The target is antibiotic biosynthesis monooxygenase from Pseudomonadota.

Target sequence: MFKPLIAAVTLALAGGARAQPVVLINPFEVSPGQEEVALRAWEQSAEFLAKQPGYRSTRLHRALLSNARFTFINVAEWDSMEAFEMATRAMQGERREPPPEGVKSNPALYQVIRN

Starting nanobody, numbered sequentially: EVQLVESGGGLVQPGGSLRLSCAASGRTSSIYGMAWFRQAPGQEREFVAGIDFSNGNILYADSVRGRFTNSRDNSKNTLYLQMNSLRAEDTAVYYCAARTWWWNGLLELSSLYDYWGQGTLVTVSS

The two are predicted to dock like this:
């Protein structure tokens, strides 16, 4: 991996203050009746990721109203892009179960631009 | 324990076409996404096109959208890249990559691909 890995490593080394925290936001569309399956799958991933270097936090949110498109939204904070990438590669090595049927996730990476 | 072998590269004139193939073997049932990356001399490797197997979404880099078509043949575990309207700036070694990561999205992050082919050279020159 040289483009994002090299750039990410270089950013972390060359400018520790420039290595910005990243936020993974992962909305889940969950078919009716599949909520508990989705929660168990999430808990397994969260338990693993919480042990990884650069992990800051994760909070899973449940929709309050039934018309929300996403049943759950996970918001996870990481020290840097590099930390997130290393943690996700480590999780891939654990031989994860296939995604549960009826659960669709759409993760993307963000950074805070306003407080 | 996934192996990827690319083929189909070659020399072609501007405006021409090539079709790249990537044959996957080994534990192919563990693959949740595949992508093409490319690297020109003196440049960093860049994302070209990818398919997320969990939802069927296909993503293209802006520079190739409309000219390249990414597809796969499930019965042969083969990923294809149809490259049309080729330009000199498409000259690069093209790499096939596969990931056992089941999340949707994040197709552009090369660090999330754990299996890579050896590459196939595409040269676009008059």

Every structure here, and every gain, loss or tie, is computed rather than measured.

Problem: Rank the binder's Tyr113Asn variant against the starting design: which is predicted to bind more strongly?

Solution: Neither; they look equivalent. Tyrosine and asparagine both merely graze target Arg89 from this CDR3 position, so the ring seems to add little. The starting design remains the running best.

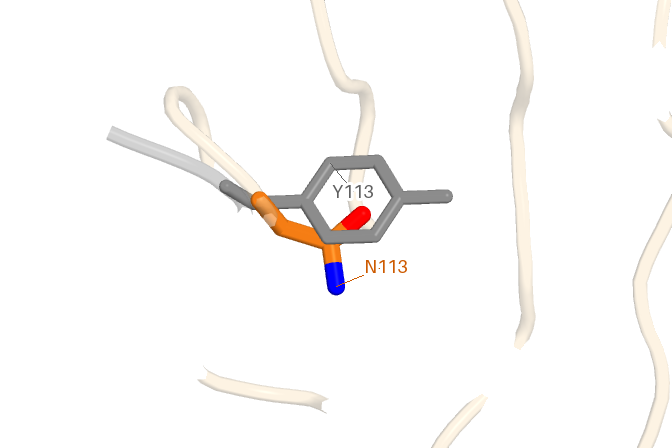
Tyr113Asn, with no target residue near enough to draw; close-ups show old side chains in gray, new ones in orange and target residues in blue. Each close-up shows one of several predicted models, with close polar atoms joined by dashes; the text counts only contacts that most of the models share.

Problem: Does the Asn104Asp variant hold onto the target as well as before?

Solution: Yes, just as well, by prediction. Both CDR3 side chains hydrogen-bond to the backbone of target Ser105. Aspartate adds another bond to that serine, but the pose shifts and binder Trp103 leaves target Leu24, perhaps cancelling the gain. Asn104 stays.

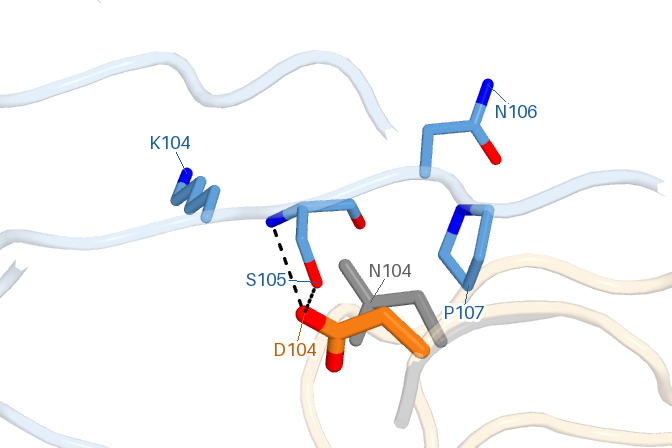
Asn104Asp beside target Lys104, Ser105, Asn106 and Pro107.

Problem: Does Ser110Arg weaken or strengthen binding?

Solution: Neither; predicted binding is steady. This CDR3 position makes no lasting target contact as serine or arginine, so the new charge has no evident partner. Serine stays.

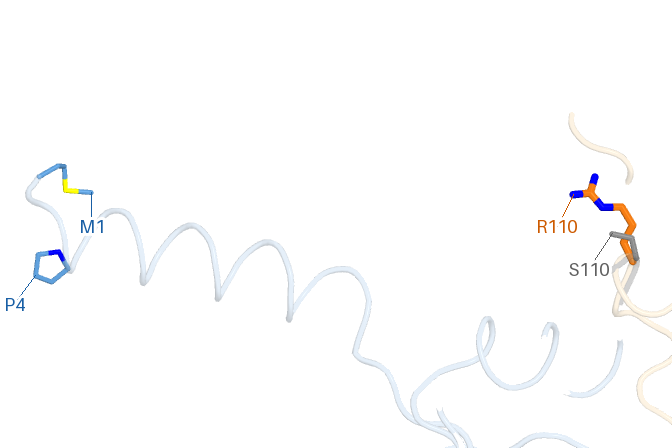
Ser110Arg with target Met1 and Pro4.

Problem: Can Ser110Thr be regarded as beneficial?

Solution: No, it is predicted to be inconsequential. Threonine keeps the hydroxyl and adds a methyl group, yet also fails to engage the target. The running best is unchanged.

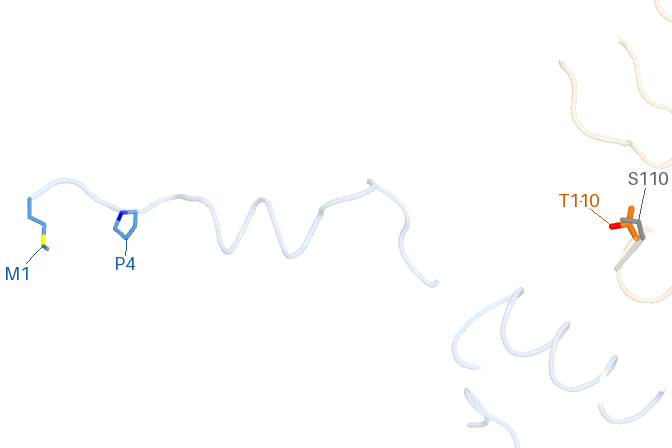
Ser110Thr with target Met1 and Pro4.

Problem: Rank Leu106Phe against the running best: which binds more strongly?

Solution: The variant, according to the prediction. Both CDR3 side chains rest against target Phe84, Pro107, Ala108 and Leu109, a hydrophobic patch that the broader ring probably fills better. Binder Leu112 also gains contact with target Thr88, while Asn104 packs less against target Ser105. Phe106 is carried forward.

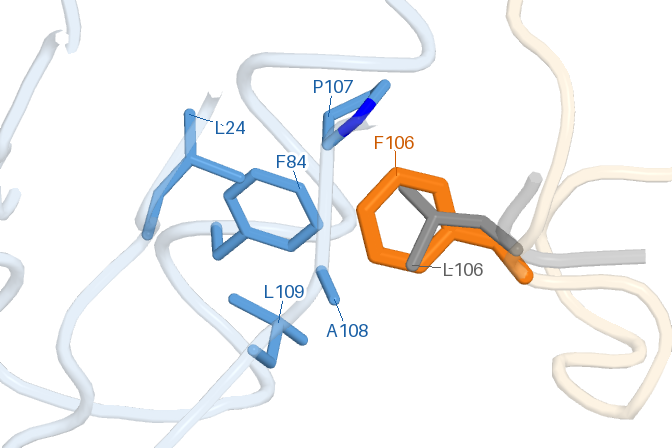
Leu106Phe among target Leu24, Phe84, Pro107, Ala108 and Leu109.

Problem: Does the Phe106Trp variant hold on as well as before?

Solution: No, its predicted hold is far weaker. Phenylalanine sits on the hydrophobic patch, whereas tryptophan yields no reliable pose. Its double ring may be too bulky for the space. Phe106 stays.

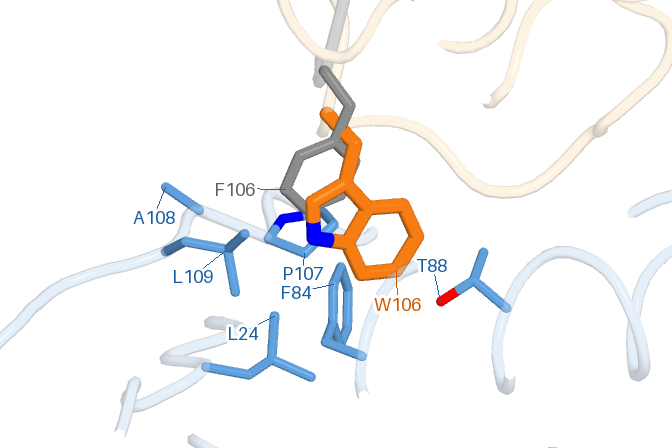
Phe106Trp among target Leu24, Phe84, Thr88, Pro107, Ala108 and Leu109.

Problem: Does the binder's Leu109Val weaken or strengthen binding?

Solution: It sharply weakens predicted binding. This CDR3 leucine only brushes Glu85 and the target's own Leu109, yet valine leaves the pose uncertain. Such light contacts don't explain the loss; leucine may help shape the loop, and it is retained.

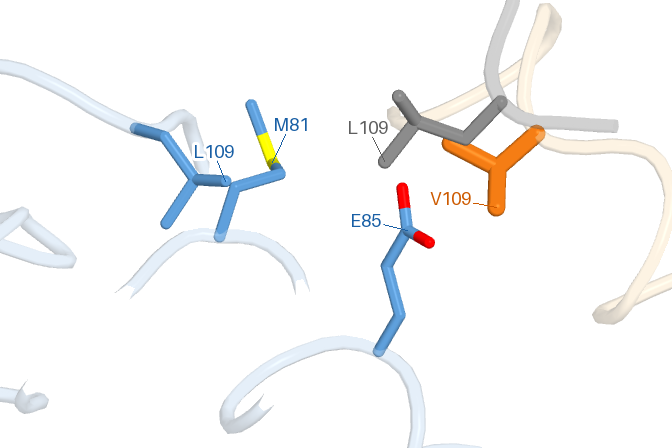
Binder Leu109Val near target Met81, Glu85 and Leu109.

Problem: Can Trp101Gln be regarded as beneficial?

Solution: No, it is predicted to be detrimental. The CDR3 tryptophan lies against target Thr88 and Gln92, while glutamine touches Gln92 and Arg96. Neighbouring binder residues gain contacts, but Trp103 loses target Leu24 and Pro107, and Ser111 loses its hydrogen bond to target Glu85. The large ring plausibly seats the loop against the helix, and it stays.

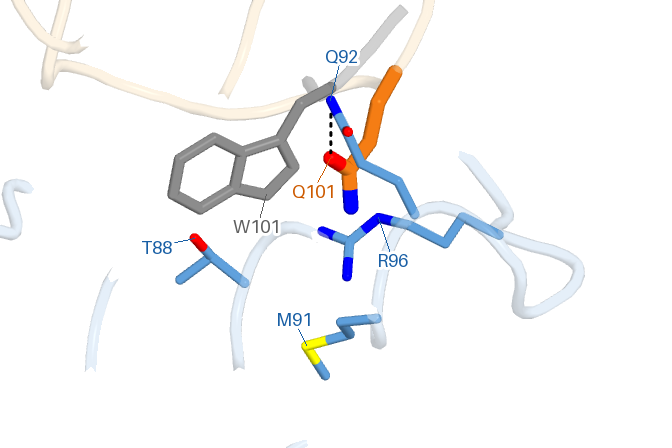
Trp101Gln with target Thr88, Met91, Gln92 and Arg96.

Problem: Rank the binder's Leu109Arg against the running best: which binds more strongly?

Solution: The running best is predicted to be stronger, and is kept. Arginine might seem suited to nearby target Glu85, but leucine's light touch gives way to an uncertain pose. Since valine also fares poorly, leucine's particular shape may matter.

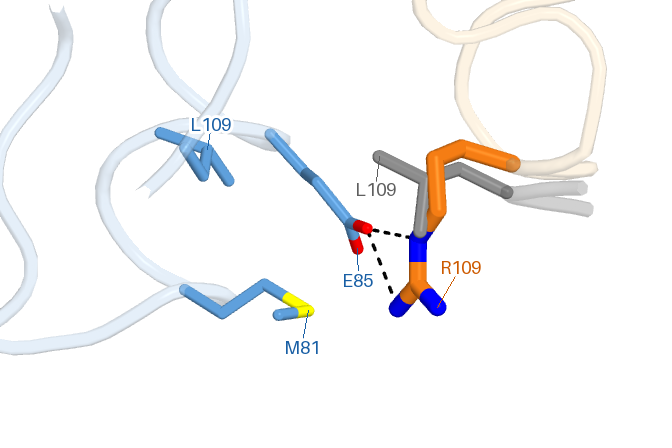
Binder Leu109Arg near target Met81, Glu85 and Leu109.

Problem: Does the Arg27Lys variant hold on as well as before?

Solution: Yes, it is expected to hold just as well. Both CDR1 residues are positive, and neither touches the target consistently. A hydrogen bond appears between binder Asp114 and target Gln92 without evident benefit. Arg27 stays.

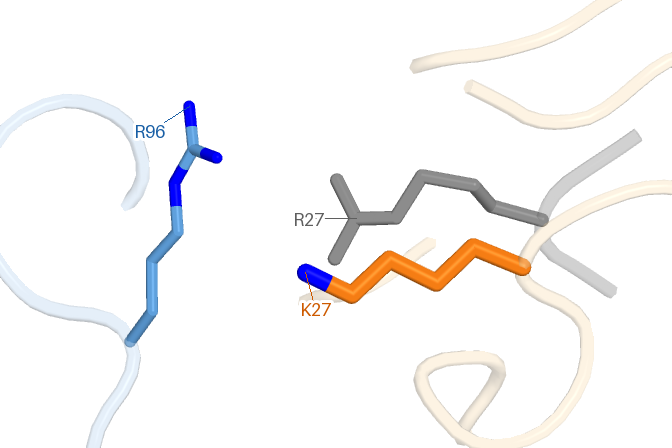
Arg27Lys with target Arg96.

Problem: Do Ser110Pro and Ser111Arg together weaken or strengthen binding?

Solution: They strengthen it in the prediction. Ser111 hydrogen-bonds to target Glu85; arginine instead forms a salt bridge with it and packs against Glu82, keeping the backbone bond to target Arg89. Pro110 makes no lasting contact but could stiffen CDR3. Positive charge suits this acidic stretch of helix, though neither substitution can be credited alone. Both are carried forward.

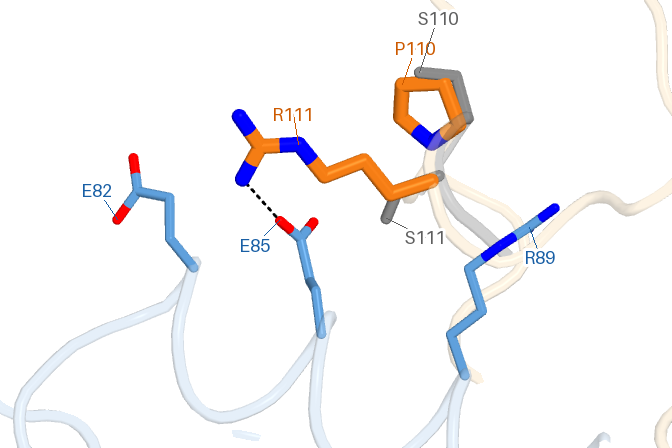
Ser110Pro and Ser111Arg with target Glu82, Glu85 and Arg89.

Problem: Can Leu112Phe be regarded as beneficial?

Solution: No, its computed effect is negligible. Both CDR3 side chains lean on target Glu85 and Thr88. The backbone hydrogen bond to target Gln92 disappears, possibly offset by new contacts from other binder residues to Arg96, Pro99 and Pro100 in the target's loop. Leu112 stays.

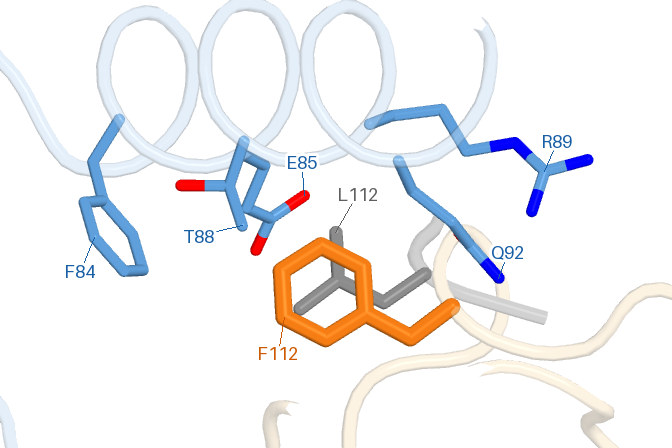
Leu112Phe with target Phe84, Glu85, Thr88, Arg89 and Gln92.

Problem: Rank Phe106Leu against the running best: which binds more strongly?

Solution: The running best, by prediction. Leucine still meets target Phe84, Pro107 and Ala108 but lacks the ring's reach to Leu24 and Leu109. Binder Trp102 also trades target Glu97 and Pro98 for Pro100. Phenylalanine stays, apparently the best fit between a smaller leucine and a larger tryptophan.

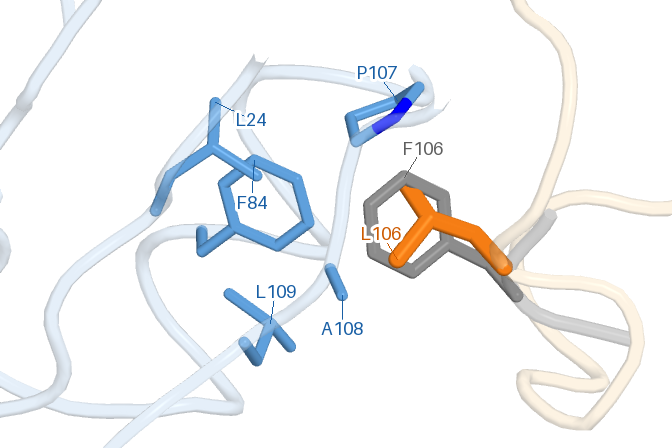
Phe106Leu among target Leu24, Phe84, Pro107, Ala108 and Leu109.

Problem: Does the Trp103Leu variant hold on as well as before?

Solution: Yes, and it is predicted to hold far better. The CDR3 tryptophan touches target Leu24, Phe84, Thr88, Met91 and Pro107; leucine keeps only Thr88. Binder Tyr32 and Ser54 now reach target Pro98, and Trp101 reaches target Arg89, which loses its salt bridge to binder Asp114. Contacts alone hardly explain so large a gain, but removing bulk may let the binder settle more comfortably. Leu103 is carried forward.

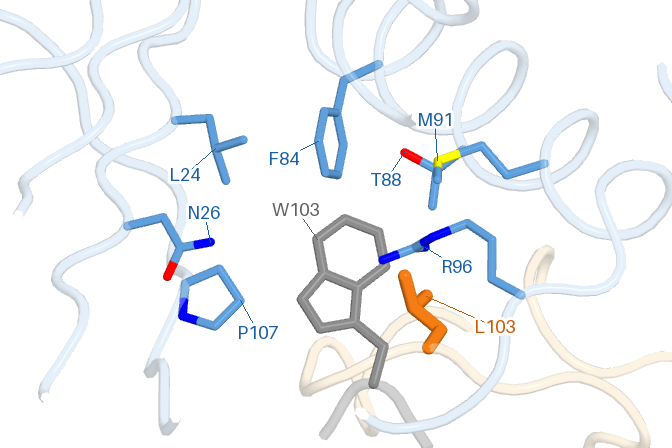
Trp103Leu with target Leu24, Phe84, Thr88, Met91 and Pro107.

Problem: Do Tyr32Phe and Asn104Val together weaken or strengthen binding?

Solution: Neither; modelled binding is steady. In CDR1, Phe32 loses tyrosine's hydrogen bond to target Glu97 but stays against Pro98. Val104 gives up the hydrogen bonds to target Ser105 but stays against Pro107. Those bonds look dispensable, although a new backbone bond from binder Trp102 to target Arg96 may compensate. Neither substitution is kept.

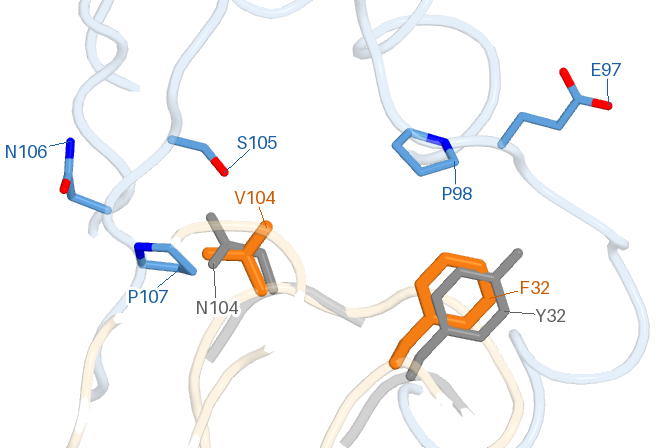
Tyr32Phe and Asn104Val with target Glu97, Pro98, Ser105, Asn106 and Pro107.

Problem: Can Tyr32Asn with Phe106Leu be regarded as beneficial?

Solution: No, the pair is predicted to be highly detrimental. Asn32 loses hold of target Glu97 and Pro98, and Leu106 misses target Leu24. Binder Ser54, Trp101 and Leu103 also shed contacts. Phe106Leu alone lowers predicted binding in an earlier variant, and losing the ring at 32 may add to that. Both substitutions are dropped.

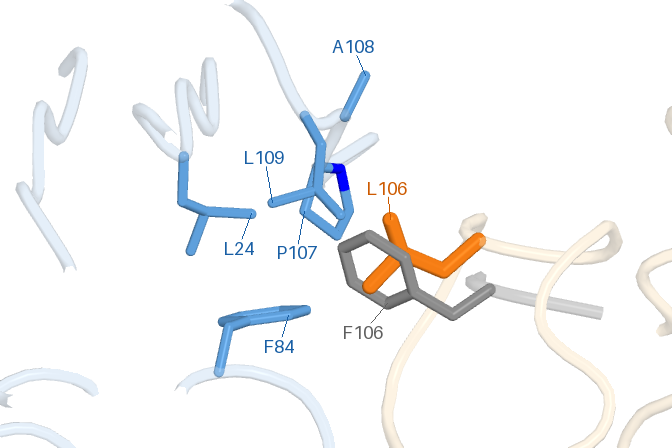
Phe106Leu among target Leu24, Phe84, Pro107, Ala108 and Leu109.

Problem: Rank Tyr32Asn with Leu103Gln against the running best: which binds more strongly?

Solution: The running best, by a wide predicted margin. Asn32 again lacks tyrosine's contacts, and polar Gln103 only skims target Thr88, where leucine packs. Binder Arg111 loses its salt bridge to target Glu82, and new polar contacts from Trp101 and Asp114 don't appear to compensate. Tyr32Asn is common to both of these weak pairs but is never tested alone, so its share is uncertain. Neither substitution is kept.

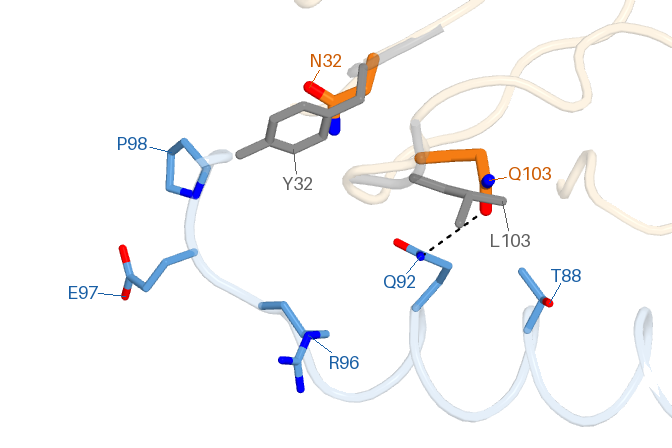
Tyr32Asn and Leu103Gln with target Thr88, Gln92, Arg96, Glu97 and Pro98.

The best design overall carries Trp103Leu, Leu106Phe, Ser110Pro and Ser111Arg. It has a confidently modelled interface and is predicted to bind far better than the start.

Final sequence: EVQLVESGGGLVQPGGSLRLSCAASGRTSSIYGMAWFRQAPGQEREFVAGIDFSNGNILYADSVRGRFTNSRDNSKNTLYLQMNSLRAEDTAVYYCAARTWWLNGFLELPRLYDYWGQGTLVTVSS

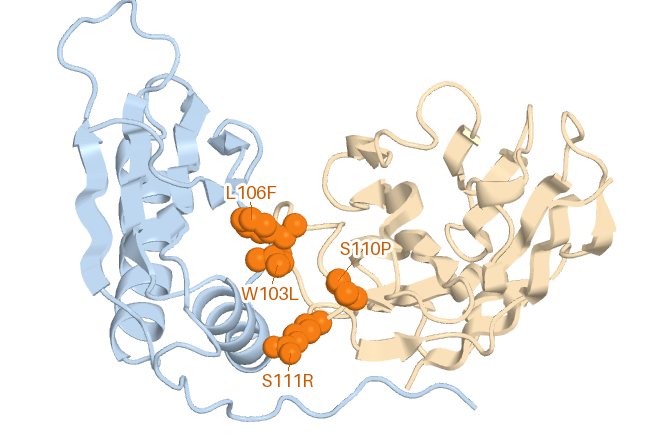
The final complex, with the target pale blue, the binder pale orange and the side chains that differ from the start as orange spheres.

The predictions favor a binder that works mainly through CDR3, with hydrophobic side chains of the appropriate size. Phenylalanine at binder position 106 suits the patch formed by target Leu24, Phe84, Pro107, Ala108 and Leu109. Along the target's helix, they favor tryptophan at 101 across Thr88 to Gln92, the more compact leucine at 103 against Thr88, and arginine at 111 facing Glu82 and Glu85, accompanied by proline at 110.

The target's loop from Arg96 to Pro99 is met by aromatic rings: binder Trp102, which is never varied, and Tyr32, where phenylalanine also appears acceptable. Binder positions 27, 104, 110, 112 and 113 tolerate the substitutions tried.

The predictions argue against tryptophan at 103 or 106, leucine at 106, glutamine at 101, and valine or arginine in place of binder Leu109. More tentatively, they discourage polar replacements such as asparagine at 32 and glutamine at 103.